Substitutions in a nanobody against an SIS domain protein

The target, an SIS domain-containing protein from Photobacterium phosphoreum (possibly one domain of it): MGNDPQQLQNQISDSDTLITIAQKLAHQKTDAIIETTKAIDENNFNKIIKLFYCAHRIQLIGYGHSVAIVNDFRSKLLTLGMTVITEQDNQFQIAIANTLRSGDIQCHICNNSYHQYSLLTAQNAITNGATIVALTTSEMSPLRQLAHFTLDTLAIETSIQIQDQPDNYSIASQAAQQTLTDLLFIALAQLKVTTNKNNNA

The starting nanobody: QVQLQESGGGLVQAGGSLRLSCAASGSVSSLDTMGWYRQAPGKEREFVAAIVNDRLIIYADSVKGRFTISRDNAKNTVYLQMNSLKPEDTAVYYCAVNPEDSEYPDYWGQGTQVTVSS

Structure prediction before any mutation:
Amino acid sequence: MGNDPQQLQNQISDSDTLITIAQKLAHQKTDAIIETTKAIDENNFNKIIKLFYCAHRIQLIGYGHSVAIVNDFRSKLLTLGMTVITEQDNQFQIAIANTLRSGDIQCHICNNSYHQYSLLTAQNAITNGATIVALTTSEMSPLRQLAHFTLDTLAIETSIQIQDQPDNYSIASQAAQQTLTDLLFIALAQLKVTTNKNNNA
Amino acid sequence: QVQLQESGGGLVQAGGSLRLSCAASGSVSSLDTMGWYRQAPGKEREFVAAIVNDRLIIYADSVKGRFTISRDNAKNTVYLQMNSLKPEDTAVYYCAVNPEDSEYPDYWGQGTQVTVSS
């Protein structure tokens, strides 16, 4: 649950017209992006940039709706020549976590992390000396208690009920997540270009 | 289909202790993560402690060293022993369990009030 007092104003209802839904959706995504970028602690973010730039290996972890953001981020980091590993199978994710060591990063992209596999893979990585970075919500995410560094996503979601199972589908949260991963990607790309110019000059 | 019954809340003076219990019943085949959250008046609900299977225990920094979480798998019950209580611990405490591997707690208790007086 977000802290934004506009949450009640932005809820999509069953009676909304298509155009009203589109306007509320655009507002919800825009608010998530703006509030998330406002919350960035620049010193903390710069430490995370340095950690990624210097990392030997990076394991990316996400489940459910966050898998799309993980795959997008992985593809961008690969274009920078970084060693990035991720798997969908929980046993393979745990196996990768067990191979991590000091100088490696395990980066989680999630909204919350109450499920066992996220928490257990983080603990395995910590035991092996890896650094945990989490992009997650601040107050309900137990993963935050294990992470060495966090980036907060701030998003208010609309619950959508299909069949008997309500789900927010991470619509606004994905916009917030991708904004942070894109910012990190852009910063790493710029740092790599600057470093190459200095070395070749 | 999981029902949660919390107990053990109450009024206590600062420095005192309380033990919370939460028994899960209903269609429970596996409880992977069990834990506690709390909500003080005018604040958002926040994480307190969780036990993941019998292998990993996580505490919020504000309670580490004072609170102890444990579980009894035969009774499907999770406990929170709260020692050295402070007025800042005053809140409604909610049991949260996750029998499915979803990212948010699937089931919540109704809450039990803990009040710590100065």
């Amino acid at each position: 649950m977000g802290n934004d007092p506009q949450q009640l104003q932005n809820q999509i209802s069953d009676s909304d017209t298509l155009i009203t839904i589109a306007q509320k959706l655009a507002h919800q995504k825009t608010d998530a992006i703006i509030e998330t970028t406002k919350a960035i602690d620049e010193n903390n973010f710069n430490k995370i940039i340095k950690l990624f730039y210097c990392a030997h290996r990076i394991q990316l972890i996400g489940y459910g709706h966050s898998v799309a953001i993980v795959n997008d981020f992985r593809s961008k980091l690969l274009t920078l020549g970084m060693t990035v590993i991720t798997e969908q199978d929980n046993q393979f994710q745990i196996a990768i976590a067990n191979t991590l060591r000091s100088g490696d990063i395990q980066c989680h992209i999630c909204n919350n992390s109450y499920h066992q596999y996220s928490l257990l893979t983080a603990q395995n990585a910590i035991t092996n000396g890896a650094t945990i970075v989490a992009l997650t919500t601040s107050e309900m995410s137990p993963l935050r208690q294990l992470a060495h560094f966090t980036l907060d996503t701030l998003a208010i979601e609309t619950s959508i009920q299909i069949q008997d199972q309500p789900d927010n589908y991470s619509i606004a949260s994905q916009a917030a997540q991708q904004t942070l991963t894109d910012l990190l990607f852009i910063a790493l790309a710029q740092l790599k270009v600057t470093t190459n110019k200095n070395n070749n000059a | 289909q999981v029902q949660l019954q919390e107990s053990g809340g109450g009024l206590v003076q600062a420095g005192g202790s309380l033990r919370l219990s939460c028994a899960a019943s209903g269609s429970v085949s596996s409880l992977d993560t069990m834990g506690w959250y709390r909500q003080a008046p005018g604040k958002e609900r926040e994480f307190v402690a969780a036990i993941v299977n019998d292998r990993l225990i996580i505490y919020a920094d504000s309670v580490k060293g004072r609170f102890t979480i444990s579980r009894d798998n035969a009774k499907n019950t999770v406990y929170l022993q709260m020692n050295s209580l402070k007025p800042e611990d005053t809140a409604v405490y909610y049991c949260a369990v996750n029998p499915e591997d979803s990212e948010y707690p699937d089931y919540w208790g109704q809450g039990t009030q803990v009040t710590v007086s100065s």

The site comprises a target loop around Tyr114, the helix that follows from Gln116, and a second patch from Met140 to Leu146. The binder meets it with its three variable loops (CDR1 to CDR3) and part of its framework. Numbering runs sequentially along each chain, without an antibody scheme. All structures and outcomes here are computed predictions, and binding has not been measured.

1. What follows from changing the binder's threonine 33 to aspartate, in CDR1? Result: The design comes out behind in the prediction. Thr33 lies against the target's Tyr114 and hydrogen-bonds to its backbone. Aspartate only grazes it, and binder Asp32 loses target Gln116. A charge probably suits this aromatic neighbour poorly. The start remains the running best.

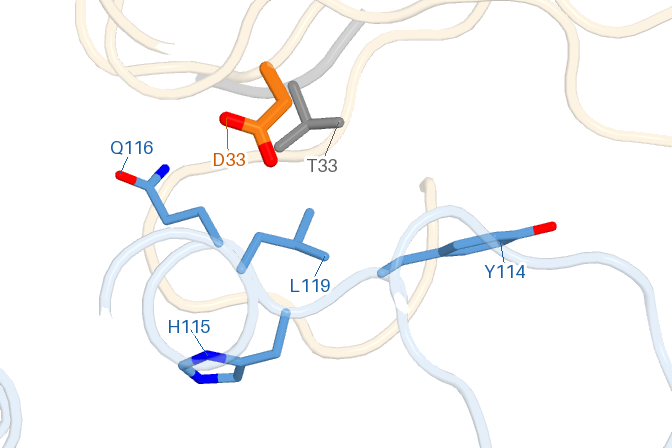
Threonine 33 to aspartate near Tyr114 and Gln116, with the old side chain gray, the new one orange and target residues blue. Each close-up shows one of several predicted models, with close polar atoms joined by dashes; the text follows the consensus of the predictions, so the two can differ.

2. How does tyrosine 59 to proline, in CDR2, fare? Result: The prediction is about level. Either residue only brushes the target's Gln145, so the ring seems to contribute little. The substitution is not kept.

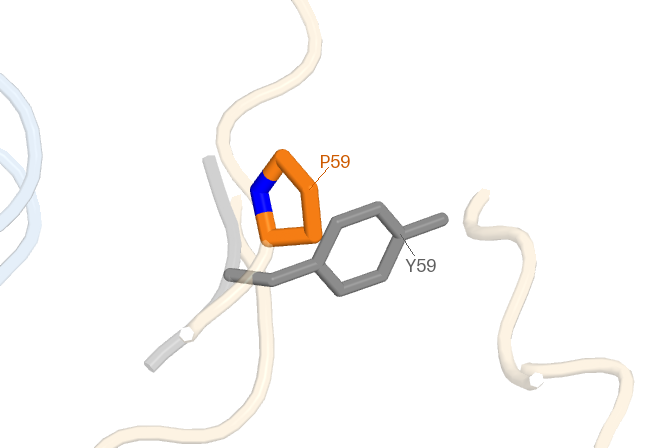
Tyrosine 59 to proline, with no target residue near enough to draw.

3. What does aspartate 32 to glycine do in CDR1? Result: It is predicted to strengthen binding. Glycine gives up the aspartate's hydrogen bond and packing with target Gln116, but binder Asp101 now rests on that glutamine, Glu46 reaches target Met140, and Asn98 bonds to the backbone of target Tyr114. Glycine's flexibility may let the loops settle. This becomes the running best.

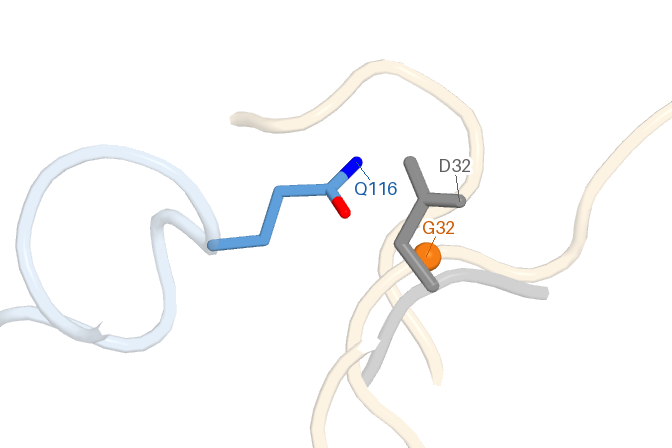
Aspartate 32 to glycine beside target Gln116.

4. What happens with glutamate 103 to tyrosine, in CDR3? Result: The design falls behind in the prediction. Glu103 lies along the target's Cys110 to Asn112, hydrogen-bonding to the backbones of Asn111 and Tyr114. With tyrosine the binder shifts, and the ring merely skims target Tyr63 and Gly64. It apparently cannot replace a slender polar side chain here.

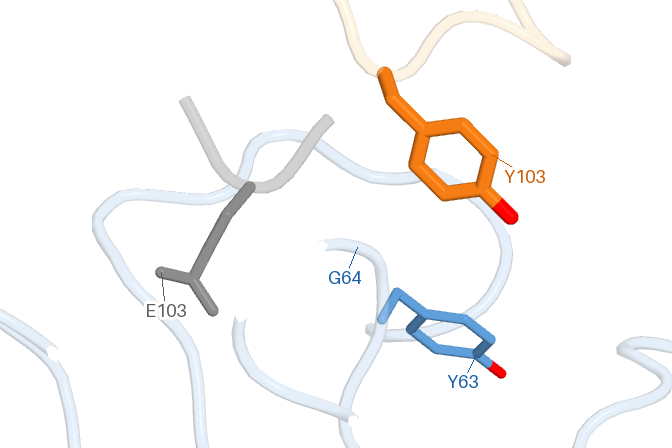
Glutamate 103 to tyrosine near target Tyr63 and Gly64, with the old binder overlaid on the new pose.

5. How does asparagine 98 to histidine, also in CDR3, compare? Result: Predicted binding weakens. Both residues touch target Tyr114, but histidine trades the hydrogen bond to its backbone for one to target Asn112. Binder Gly35 also loses its bond to Tyr114. New bonds form elsewhere, yet seem not to compensate for disturbing this arrangement.

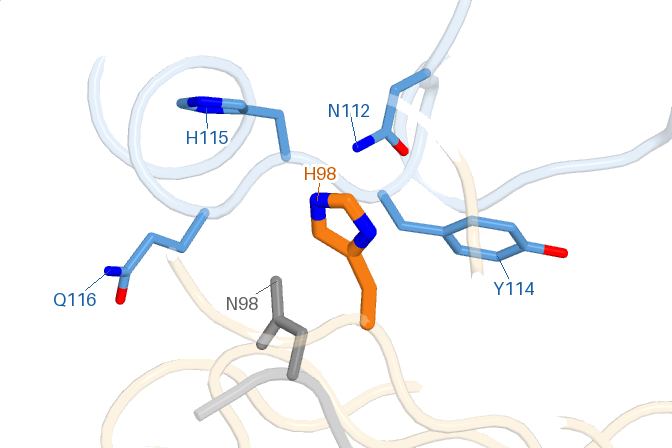
Asparagine 98 to histidine beside target Asn112 and Tyr114.

6. What is the effect of threonine 33 to tryptophan, in CDR1? Result: The design comes out far behind in the prediction. Tryptophan keeps the threonine's contacts with target Tyr114, but the backbones of binder Gly35 and Ala96 no longer bond to that tyrosine. The bulky ring probably nudges Tyr114 out of its seat.

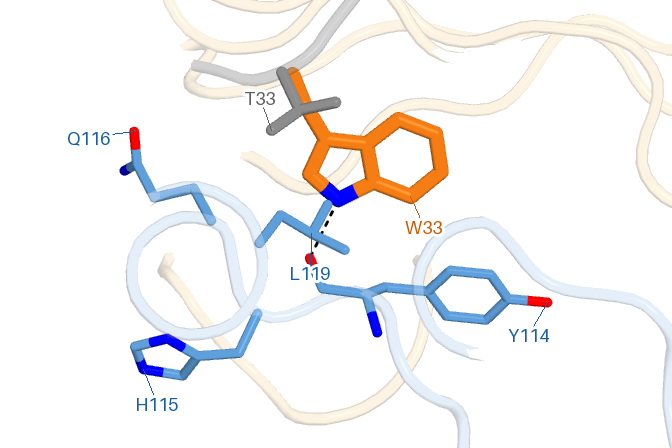
Threonine 33 to tryptophan near target Tyr114, Gln116 and Leu119.

7. Where does alanine 50 to valine, in CDR2, leave the design? Result: Predicted binding is essentially unchanged. Valine keeps alanine's contact with target Pro142 and also reaches Tyr114, while binder Glu46 loses target Met140. There seems to be room for a little more bulk but no reward, and alanine stays.

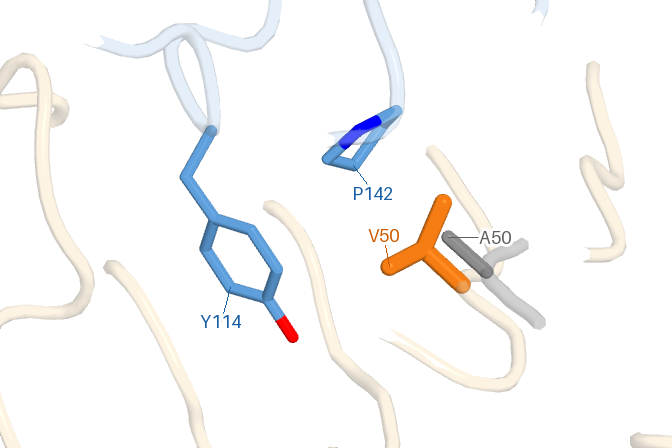
Alanine 50 to valine with target Tyr114 and Pro142.

8. What comes of aspartate 101 to threonine, in CDR3? Result: The design is roughly even with the running best in the prediction. Asp101 touches and hydrogen-bonds to target His115 and Gln116, whereas threonine offers only a bond from its backbone to His115. The contacts do not explain why this costs so little. Aspartate is retained.

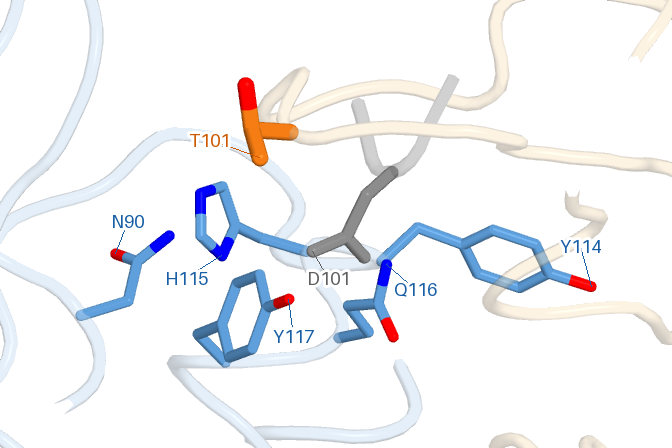
Aspartate 101 to threonine near target His115, Gln116 and Tyr117.

9. How does isoleucine 58 to alanine, in CDR2, turn out? Result: The design comes out ahead in the prediction. Alanine keeps contact with target Gln145 and Leu146 but gives up Leu119 and Pro142. Binder Thr33 and Ile57 take over Leu119 from Val52 and Leu56, and Glu100 gains a backbone bond to target Gln116. The smaller side chain plausibly lets CDR2 repack against the helix. This is the new running best, carrying Gly32 and Ala58.

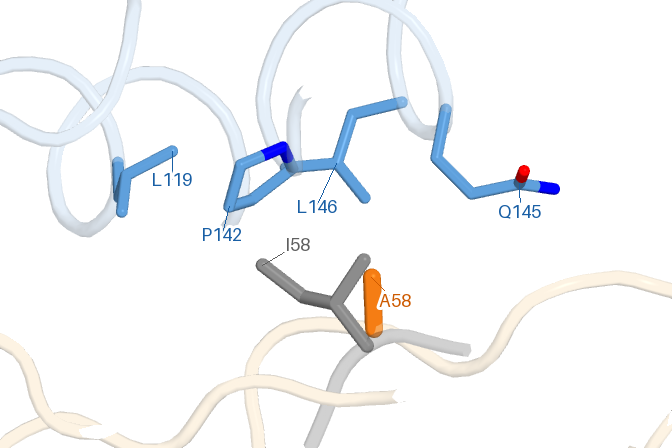
Isoleucine 58 to alanine among target Leu119, Pro142, Gln145 and Leu146.

10. What does serine 102 to aspartate do in CDR3? Result: It is predicted to weaken binding. Serine hardly meets the target, while the aspartate's backbone bonds to target Asn112. However, binder Glu100 loses its bond to target Gln116, and Glu103 leaves target His115. Another negative charge in this acidic loop may distort it.

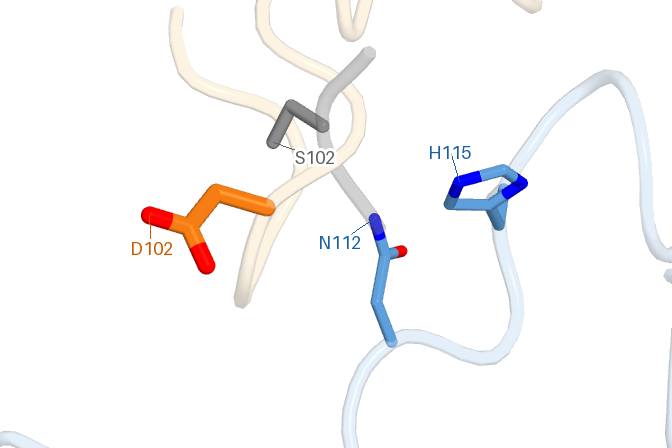
Serine 102 to aspartate near target Asn112 and His115.

11. What follows from glutamate 100 to leucine, in the same loop? Result: The prediction puts this design behind. The backbone bond to target Gln116 disappears, leucine finds no lasting partner, and binder Glu103 again leaves target His115. Since the lost bond uses the backbone, the side chain probably acts through the loop's shape.

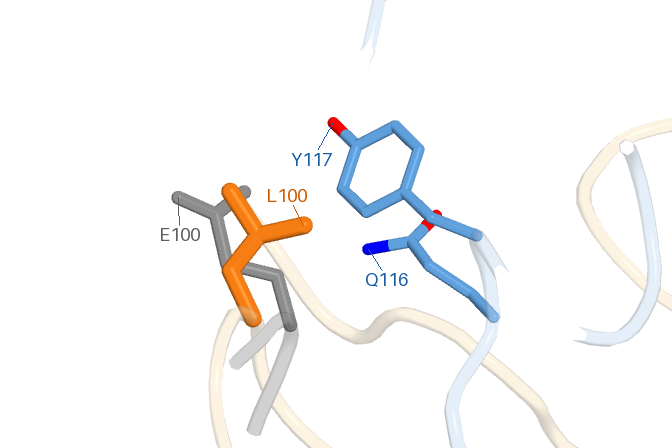
Glutamate 100 to leucine near target Gln116 and Tyr117.

12. How does glutamate 103 to isoleucine, in CDR3, fare? Result: Predicted binding weakens sharply. In the running best, Glu103 bonds to the backbones of target Asn111 and Tyr114 and rests on His115. With isoleucine, no reliable binding arrangement emerges, so contacts cannot be compared. Together with the tyrosine result, this suggests a need for glutamate's flexible reach and polar tip.

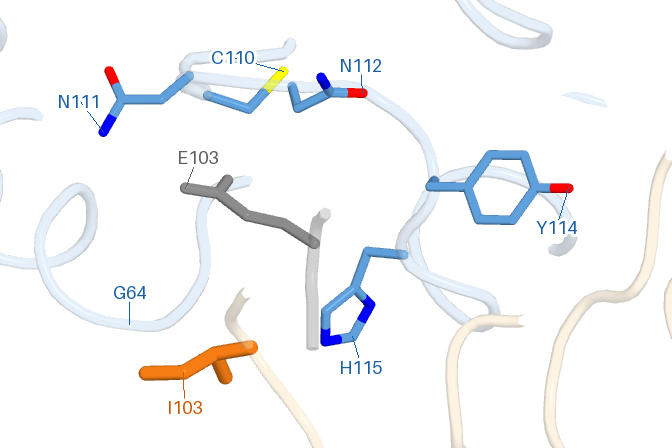
Glutamate 103 to isoleucine, overlaid on the earlier pose near target Asn111, Tyr114 and His115.

13. What happens with tyrosine 59 to serine, in CDR2? Result: The prediction hardly moves. Serine, like tyrosine and proline, only skims target Gln145, consistent with a position at the rim of the interface. Tyrosine stays.

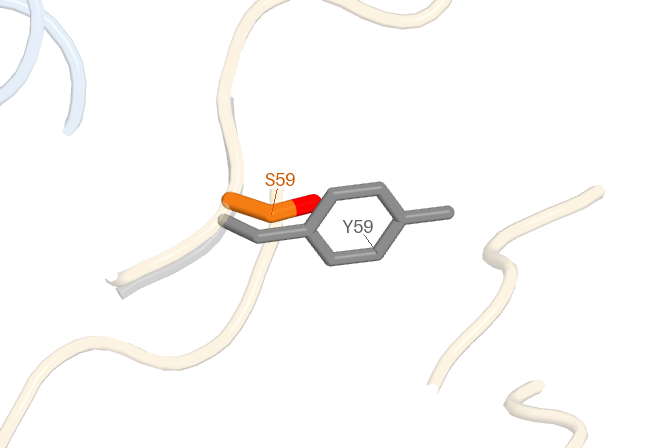
Tyrosine 59 to serine, with no target residue within drawing range.

14. What is the effect of asparagine 98 to methionine, in CDR3? Result: The design lands far behind in the prediction. The complex is too uncertain to assign contacts, but methionine lacks the amide with which asparagine bonds to the backbone of target Tyr114. As histidine also does worse, both size and bonding geometry probably matter.

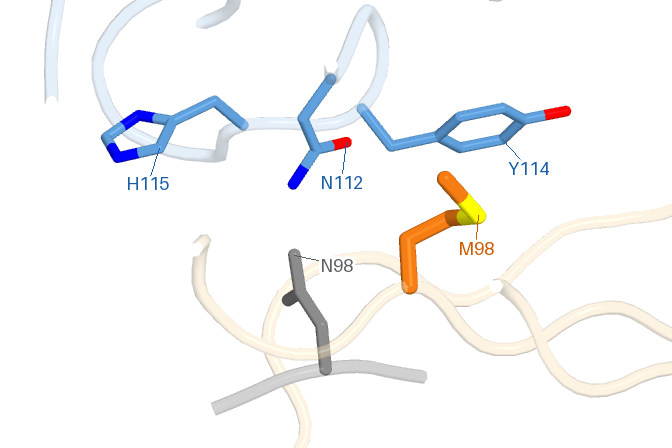
Asparagine 98 to methionine near target Asn112, Tyr114 and His115.

15. How does isoleucine 57 to asparagine, in CDR2, compare? Result: It is predicted to weaken binding greatly. Ile57 lies against target Leu119, whereas asparagine only brushes Gln123. Binder Val52 and Leu56 return to Leu119, but Thr33 leaves it, and Arg55 loses target Leu120 and Asn124. A nonpolar side chain here seems to hold CDR2 in its repacked position.

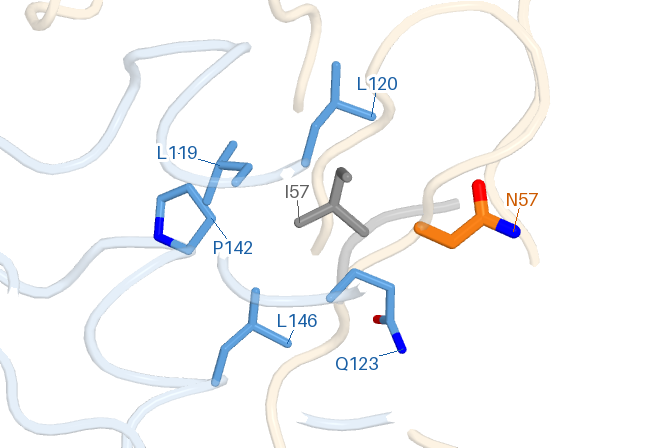
Isoleucine 57 to asparagine near target Leu119, Leu120 and Gln123.

The best design overall is design 9, combining aspartate 32 to glycine with isoleucine 58 to alanine. It comes out ahead of the start in the prediction, and its interface is modelled with moderate confidence.

Its sequence: QVQLQESGGGLVQAGGSLRLSCAASGSVSSLGTMGWYRQAPGKEREFVAAIVNDRLIAYADSVKGRFTISRDNAKNTVYLQMNSLKPEDTAVYYCAVNPEDSEYPDYWGQGTQVTVSS

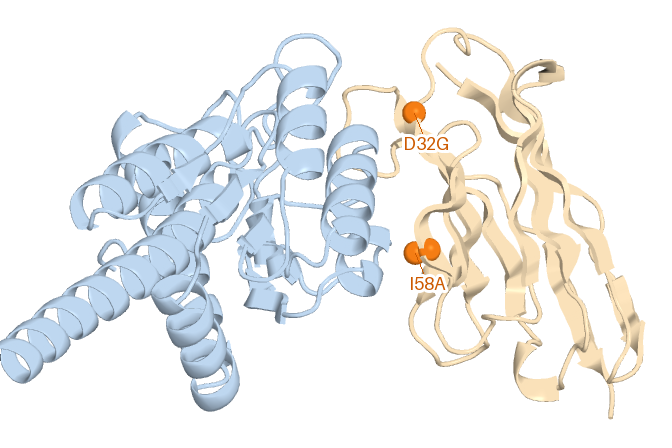
The final complex, with the target pale blue, the binder pale orange and side chains that differ from the start as orange spheres.

The predictions favor a binder that encloses the target's Tyr114, using threonine at 33, asparagine at 98, and backbone bonds from Gly35 and Ala96. Along the same target loop they favor glutamate at binder positions 100 and 103 and serine at 102. On the helix, they favor nonpolar Ile57 against target Leu119, with Arg55 reaching target Gln123 and Asn124. Small residues do better at binder positions 32 and 58, while 50, 59 and 101 tolerate the substitutions tried. The predictions argue against bulk or negative charge at 33, larger residues at 98, greasy or aromatic replacements for the two glutamates, another acid at 102, and a polar residue at 57.